Researcher: The target is a FeoA domain protein from Clostridia: MKNIMKLSEVPVNYTAKIINNHLKGLPKQRLLDLGIIKGSKIYVLRKSAWGDPTAYFVKGTCIALRVEEANNIEVELWD

The starting antibody Fv, with heavy (H:) and light (L:) chains each numbered sequentially, is: VH: EVQLVESGGGLVQPGGSLRLSCAASGFTFRVYIMHWVRQAPGKGLEWVASIFAEPGVISYADSVKGRFTISADTSKNTAYLQMNSLRAEDTAVYYCARQDLRGGDGEEEEYYWGQGTLVTVSS VL: DIQMTQSPSSLSASVGDRVTITCRASQSIFSELAWYQQKPGKAPKLLIYSDTILQSGVPSRFSGSRSGTDFTLTISSLQPEDFATYYCQQFDVLPFRWTFGQGTKVEIK

Every structure and binding outcome here comes from computation rather than experiment.

In what direction, if any, would H:E54->D + H:V57->M + L:F30->I move predicted binding?

Modeller: Downward, so the starting design remains the parent. The mutations shorten an acid and lengthen a hydrophobic side chain in CDR-H2, and remove a ring from CDR-L1. Neither design docks reliably, so contacts cannot explain the drop.

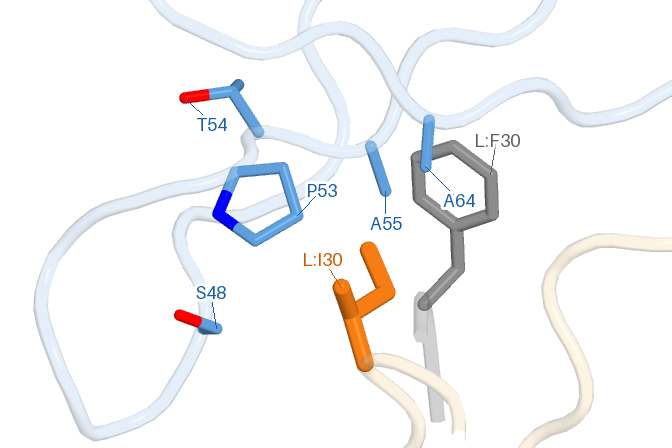
L:F30->I near target S48, P53 and A55, with the old binder overlaid on the new pose, the old side chain gray, the new orange and target residues blue. In every panel, a dashed line is a polar contact in that particular model; only those that persist from model to model count as bonds in the text.

Researcher: What happens to binding in the H:L101->Y variant?

Modeller: It is predicted to go up, and this becomes the parent. The antibody now has a well-defined pose, with the CDR-H3 tyrosine resting against target N13 and L45 and hydrogen bonding to the L45 backbone, which a leucine side chain cannot do.

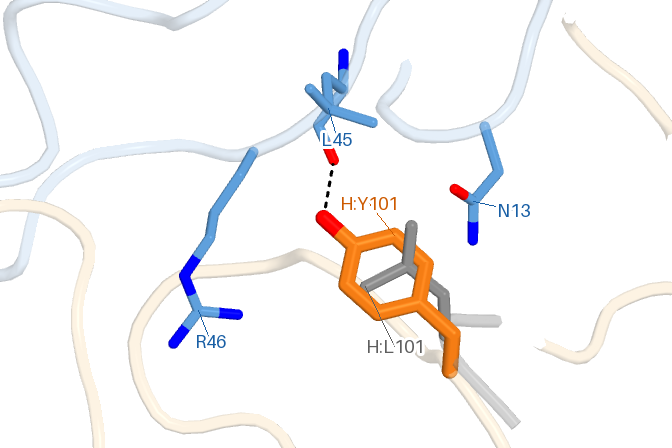
H:L101->Y beside target N13, L45 and R46.

Researcher: If the binder carried H:E54->I + H:V57->S, would binding get stronger?

Modeller: No, it is expected to weaken greatly. In the parent's CDR-H2, H:E54 lies against target Y43 and H:V57 against target F57, while the variant has no dependable placement. A small polar serine may suit the phenylalanine poorly, but either mutation could be responsible.

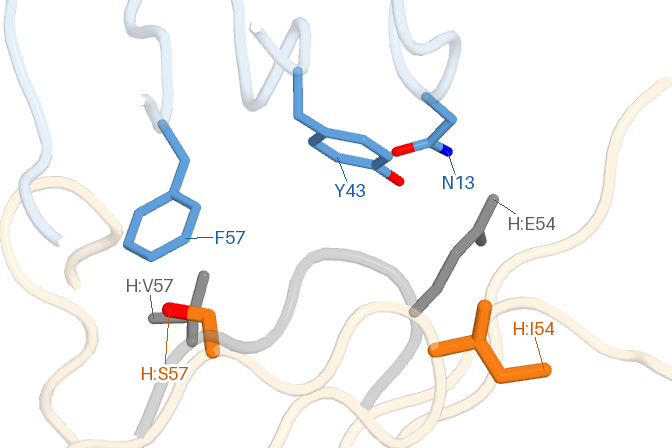
H:E54->I + H:V57->S overlaid on the parent's pose, near target N13, Y43 and F57.

Researcher: In the model, does H:F52->Y + H:P55->N tighten or loosen the complex?

Modeller: It loosens the modelled complex sharply. H:F52 meets target Y43 and L45 in the parent, and H:P55 also touches Y43, but the variant's pose is uncertain. Both mutations add polarity at a largely hydrophobic patch, and losing proline may also relax the loop.

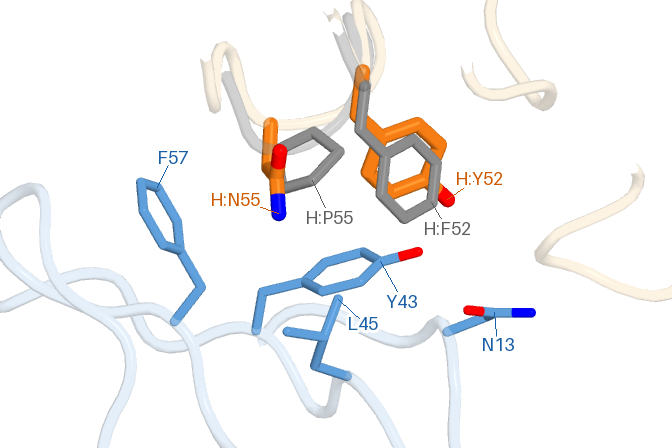
H:F52->Y + H:P55->N overlaid on the parent's pose, near target Y43, L45 and F57.

Researcher: Does the H:F52->L + H:E54->K + H:V57->L variant bind more tightly than the parent?

Modeller: Yes, by prediction, and all three mutations carry forward. H:L52 keeps target Y43 but gives up L45. H:K54 trades the glutamate's contact with Y43 for a salt bridge to target D79. H:L57 reaches target L45 and C62 as well as F57, and H:P55 now meets F57 too. Charge pairing and wider hydrophobic coverage may both help, though their shares cannot be separated.

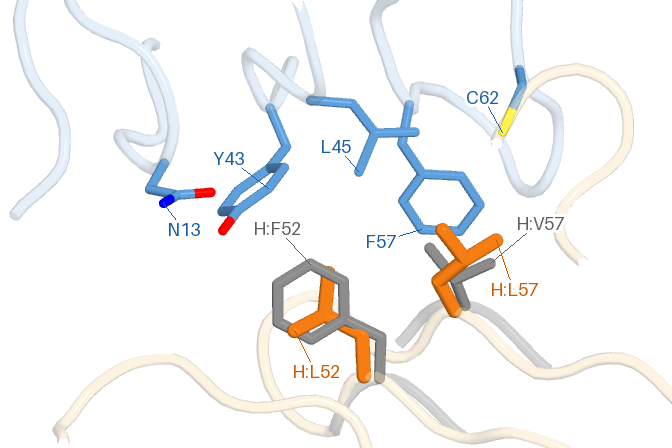
H:F52->L + H:V57->L among target Y43, L45, F57 and C62.

Researcher: Which way, if at all, would the reversion H:Y101->L move predicted binding?

Modeller: Downward, so tyrosine stays. Leucine still touches target N13, but loses the packing against L45 and the hydrogen bonds to N13 and the L45 backbone. L:E32 gains contact with target R46, apparently too little to replace the tyrosine's reach and hydroxyl.

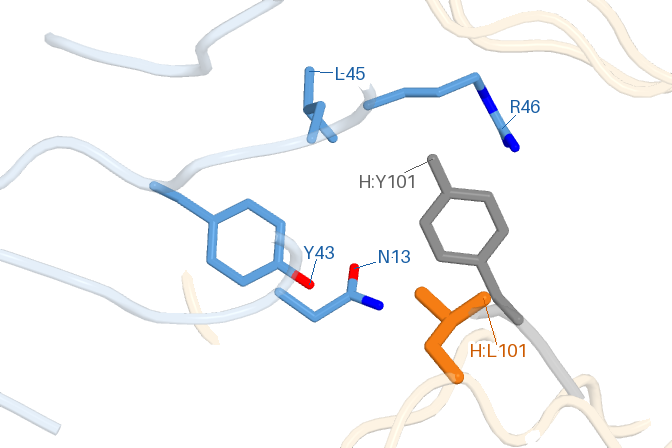
H:Y101->L beside target N13, Y43, L45 and R46.

Researcher: What happens to binding with L:V93->I?

Modeller: Predicted binding falls steeply. Either side chain in CDR-L3 sits against target L45 and R46, so the differences lie elsewhere. H:L52 leaves target Y43, and H:Y101 stops packing against target N13 and L45. In exchange, H:K54 meets Y43, H:R102 meets N13 and H:Y101 gains a hydrogen bond to N13. The extra carbon may nudge the whole antibody into a poorer fit.

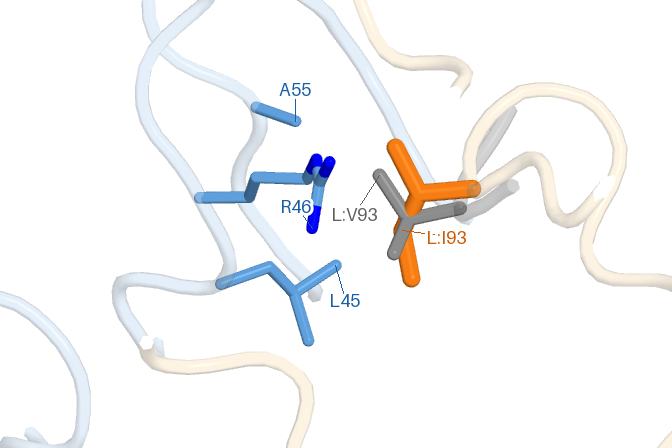
L:V93->I beside target L45, R46 and A55.

Researcher: Would a binder carrying H:P55->F hold the target more strongly?

Modeller: No, it is predicted to bind far more weakly. The proline nestles against target Y43 and F57, whereas phenylalanine leaves no trustworthy pose. Its ring is plausibly too bulky for that space, even with aromatic neighbours.

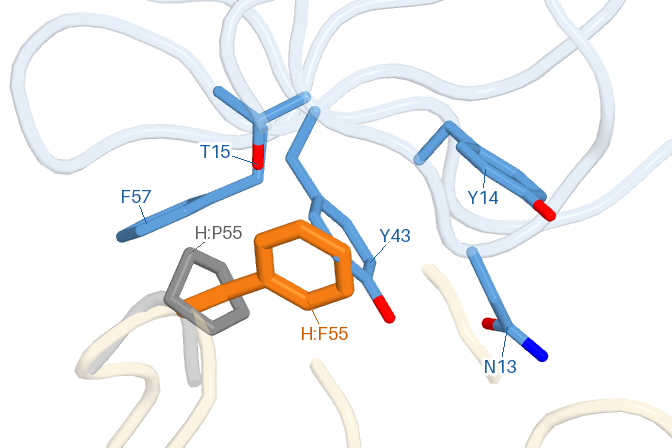
H:P55->F overlaid on the parent's pose, near target T15, Y43 and F57.

Researcher: Does H:P55->V + H:D105->Y tighten or loosen the modelled complex?

Modeller: It tightens it in the model, giving a new parent. Compact H:V55 keeps the proline's contacts with target Y43 and F57. In CDR-H3, H:Y105 reaches target A49, where the aspartate has no lasting partner. H:K54 gains target Y43 and a hydrogen bond to the N13 backbone, and L:E32 settles against target R46, although H:Y101 loses its packing against N13. Either mutation could supply the benefit.

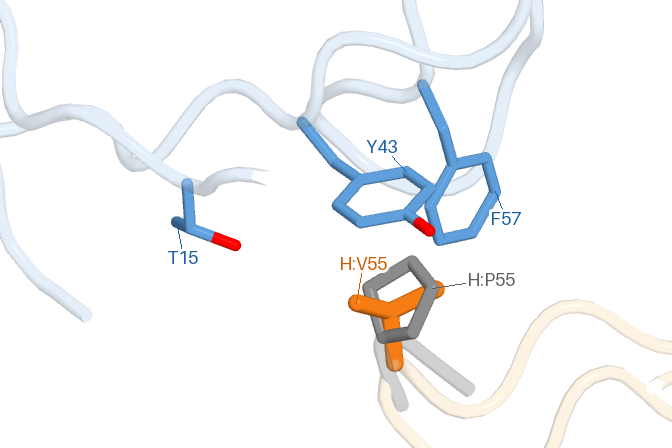
H:P55->V beside target T15, Y43 and F57.

Researcher: Is the H:L57->I + H:G104->I + L:F91->W variant a tighter binder than the parent?

Modeller: No, computed binding is much weaker. In the parent, H:L57 covers target L45 and F57, L:F91 leans on target R46, and H:G104 just grazes that arginine. The variant finds no settled pose. Added bulk around R46 or altered branching at H:57 might spoil the fit.

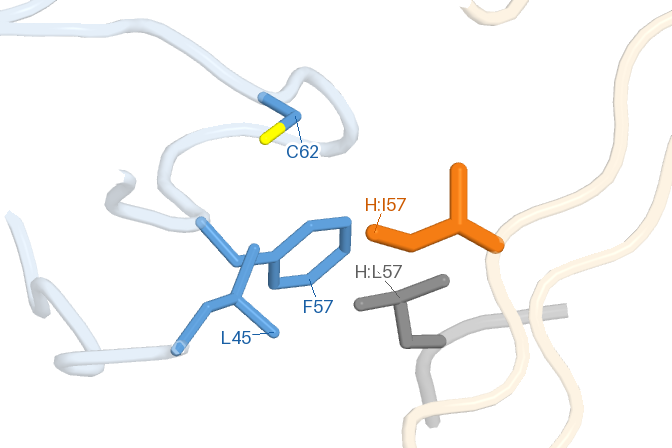
H:L57->I beside target L45, F57 and C62.

Researcher: In what direction, if any, would H:R102->T + H:G103->D shift predicted binding?

Modeller: Downward. The parent's CDR-H3 uses its backbone to hydrogen bond, from H:R102 to target N13 and from H:G103 to the target K47 backbone. H:T102 only brushes N13, H:D103 has no stable contact, and L:I29 loses its backbone bond with target A49. The loop's shape probably matters here.

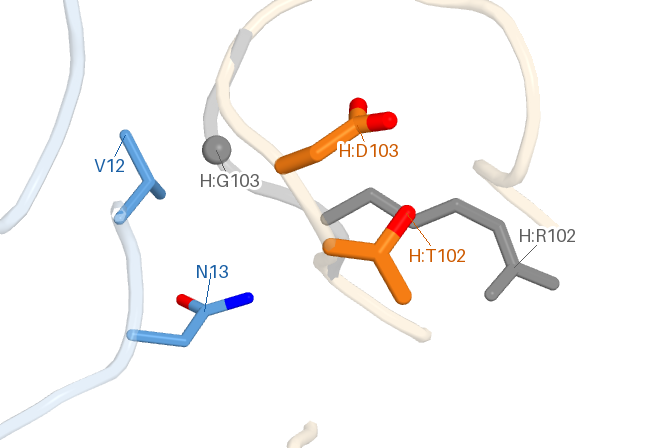
H:R102->T + H:G103->D near target V12 and N13, with the old binder overlaid on the new pose.

Researcher: What becomes of binding in the H:L57->S variant?

Modeller: It is predicted to drop a long way. Leucine spans target L45 and F57, and with serine the docking becomes uncertain. As the only mutation, it suggests that this patch needs a substantial nonpolar partner.

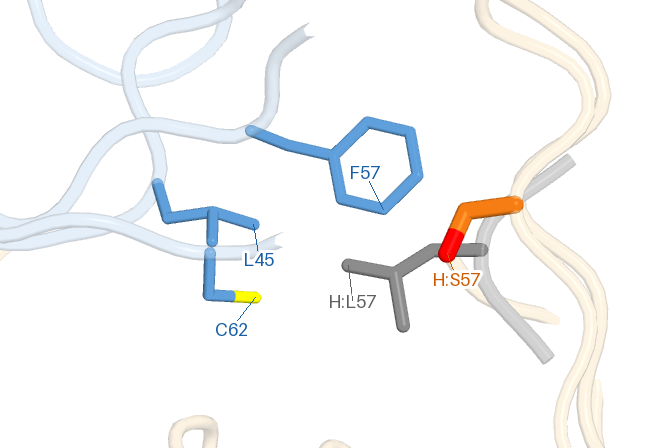
H:L57->S beside target L45, F57 and C62.

Researcher: If the binder carried H:R102->Q + L:L94->R, would binding strengthen?

Modeller: No, the prediction is a severe weakening. The parent has the H:R102 backbone bonded to target N13 and L:L94 against target C62, while the variant cannot be placed reliably. A long, charged arginine may be ill suited to the nonpolar cysteine contact, though the glutamine could contribute.

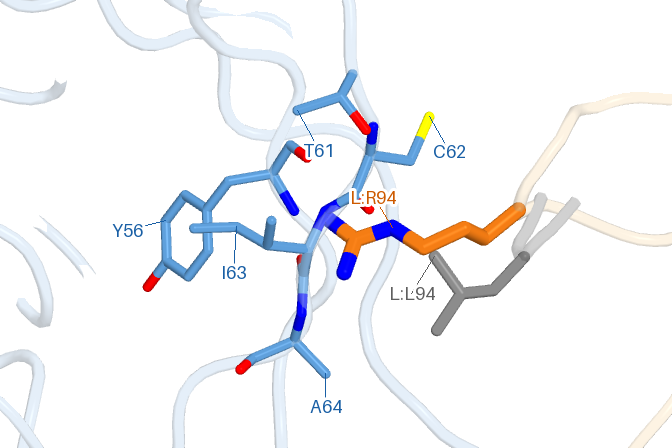
L:L94->R overlaid on the parent's pose, near target C62, I63 and A64.

Researcher: In the model, does H:Y105->L + L:S31->T + L:F91->Y tighten or loosen the complex?

Modeller: The modelled complex becomes far looser. In the parent, H:Y105 rests on target A49 and L:F91 on target R46, which L:S31 skims. No clear pose survives these fairly modest substitutions, so the contacts do not reveal which is costly.

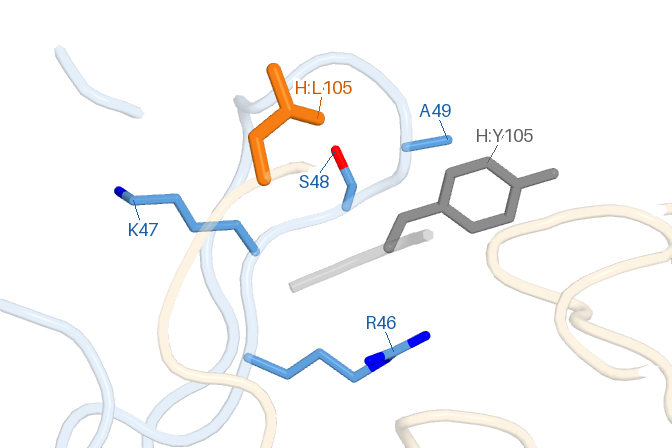
H:Y105->L overlaid on the parent's pose, near target R46, K47, S48 and A49.

Researcher: Does the H:K54->V + H:L57->M + L:L94->I variant bind more tightly than the parent?

Modeller: No, expected binding is far weaker, and the pose is unresolved. Valine cannot reproduce the lysine's side-chain hydrogen bond to the target N13 backbone. The other mutations reshape leucines that fit against target L45, F57 and C62, so staying hydrophobic may not be enough.

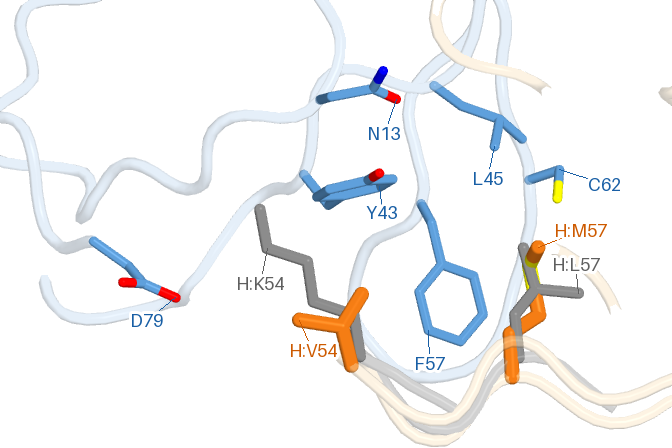
H:K54->V + H:L57->M overlaid on the parent's pose, near target N13, Y43, L45 and F57.

Researcher: Which way, if any, would H:L57->G move predicted binding?

Modeller: Steeply downward. Without a side chain, this position loses target L45 and scarcely reaches F57. Together with the serine variant, that points to the leucine's hydrophobic packing as a mainstay of the interface.

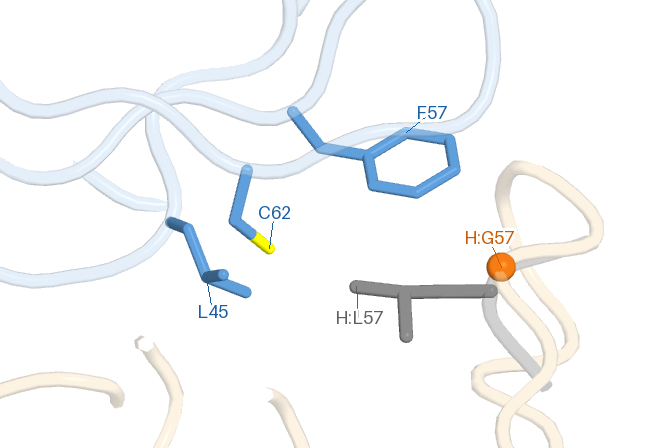
H:L57->G beside target L45, F57 and C62.

Researcher: What happens to binding with H:V31->I + H:K54->I + H:Y101->L?

Modeller: It falls heavily in the prediction. In CDR-H1, H:I31 loses the valine's contact with target N13. H:I54 gives up target N13 and Y43, its backbone bonding to target K41 instead. H:L101 loses the tyrosine's hydrogen bonds and merely grazes target N13, Y43 and L45. H:G103 also parts from target K47 and H:Y105 from A49, suggesting a disturbance that spreads along CDR-H3.

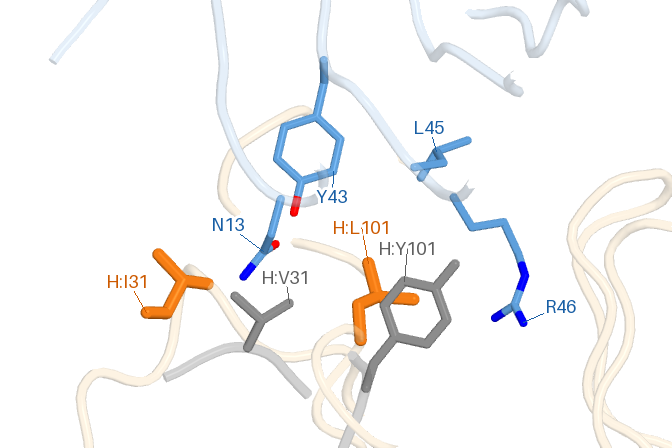
H:V31->I + H:Y101->L among target N13, Y43, L45 and R46.

Researcher: Would binding get stronger if the binder carried H:G103->I?

Modeller: No, it is predicted to get much weaker. Isoleucine picks up target V12, but the backbone bond with target K47 disappears and H:K54 leaves target Y43. The variant with aspartate here also loses that bond, so glycine probably permits a close approach or backbone shape that larger residues hinder.

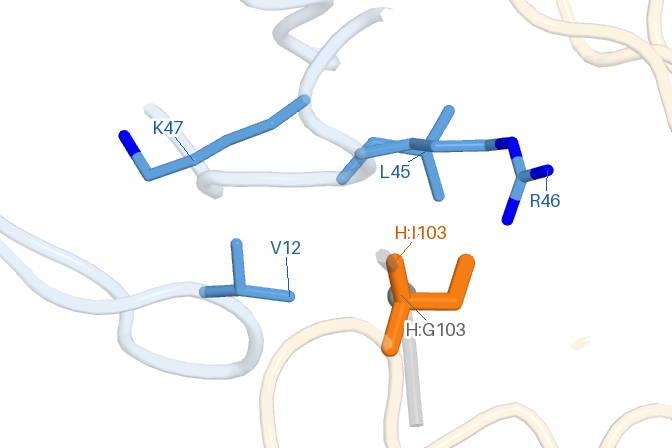
H:G103->I beside target V12, L45, R46 and K47.

Researcher: Which design comes out best overall?

Modeller: The one carrying H:F52->L + H:E54->K + H:P55->V + H:V57->L + H:L101->Y + H:D105->Y, with the light chain unchanged. Its interface is modelled with confidence, and its predicted binding is far better than at the start.

Its sequence is: VH: EVQLVESGGGLVQPGGSLRLSCAASGFTFRVYIMHWVRQAPGKGLEWVASILAKVGLISYADSVKGRFTISADTSKNTAYLQMNSLRAEDTAVYYCARQDYRGGYGEEEEYYWGQGTLVTVSS VL: DIQMTQSPSSLSASVGDRVTITCRASQSIFSELAWYQQKPGKAPKLLIYSDTILQSGVPSRFSGSRSGTDFTLTISSLQPEDFATYYCQQFDVLPFRWTFGQGTKVEIK

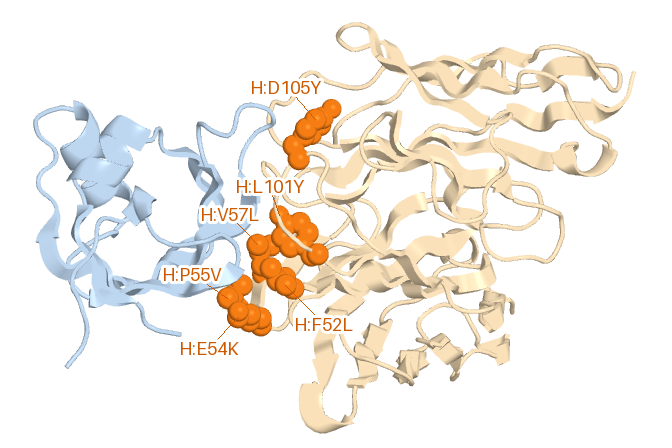
The whole final complex, with the target pale blue, the binder pale orange and side chains that differ from the start as orange spheres.

Researcher: What does this target want from a binder?

Modeller: The predictions favor closely fitted hydrophobic side chains over the strand residues Y43, L45 and F57 of the target. That means leucine at H:57 and a compact valine or proline at H:55. H:L52 and H:K54 complete the patch, the lysine also bonding to the target N13 backbone, though neither is tested alone.

In CDR-H3, they favor tyrosine at H:101 to pack and hydrogen bond at target L45, and glycine at H:103 to pair with the K47 backbone. H:Y105 against target A49 has support only in combination.

The light chain surrounds target R46 with L:F91, L:V93 and a salt bridge from L:E32. Aromatic L:F30 spreads across target R46 to S48, P53 to A55 and A64, while L:I29 bonds to the A49 backbone and L:L94 covers C62. Most of this rests on modelled contacts rather than isolated mutations.

The predictions argue most directly against serine or glycine at H:57, leucine at H:101, and extra bulk at H:55, H:103 or L:93, where even a hydrophobic replacement can be costly.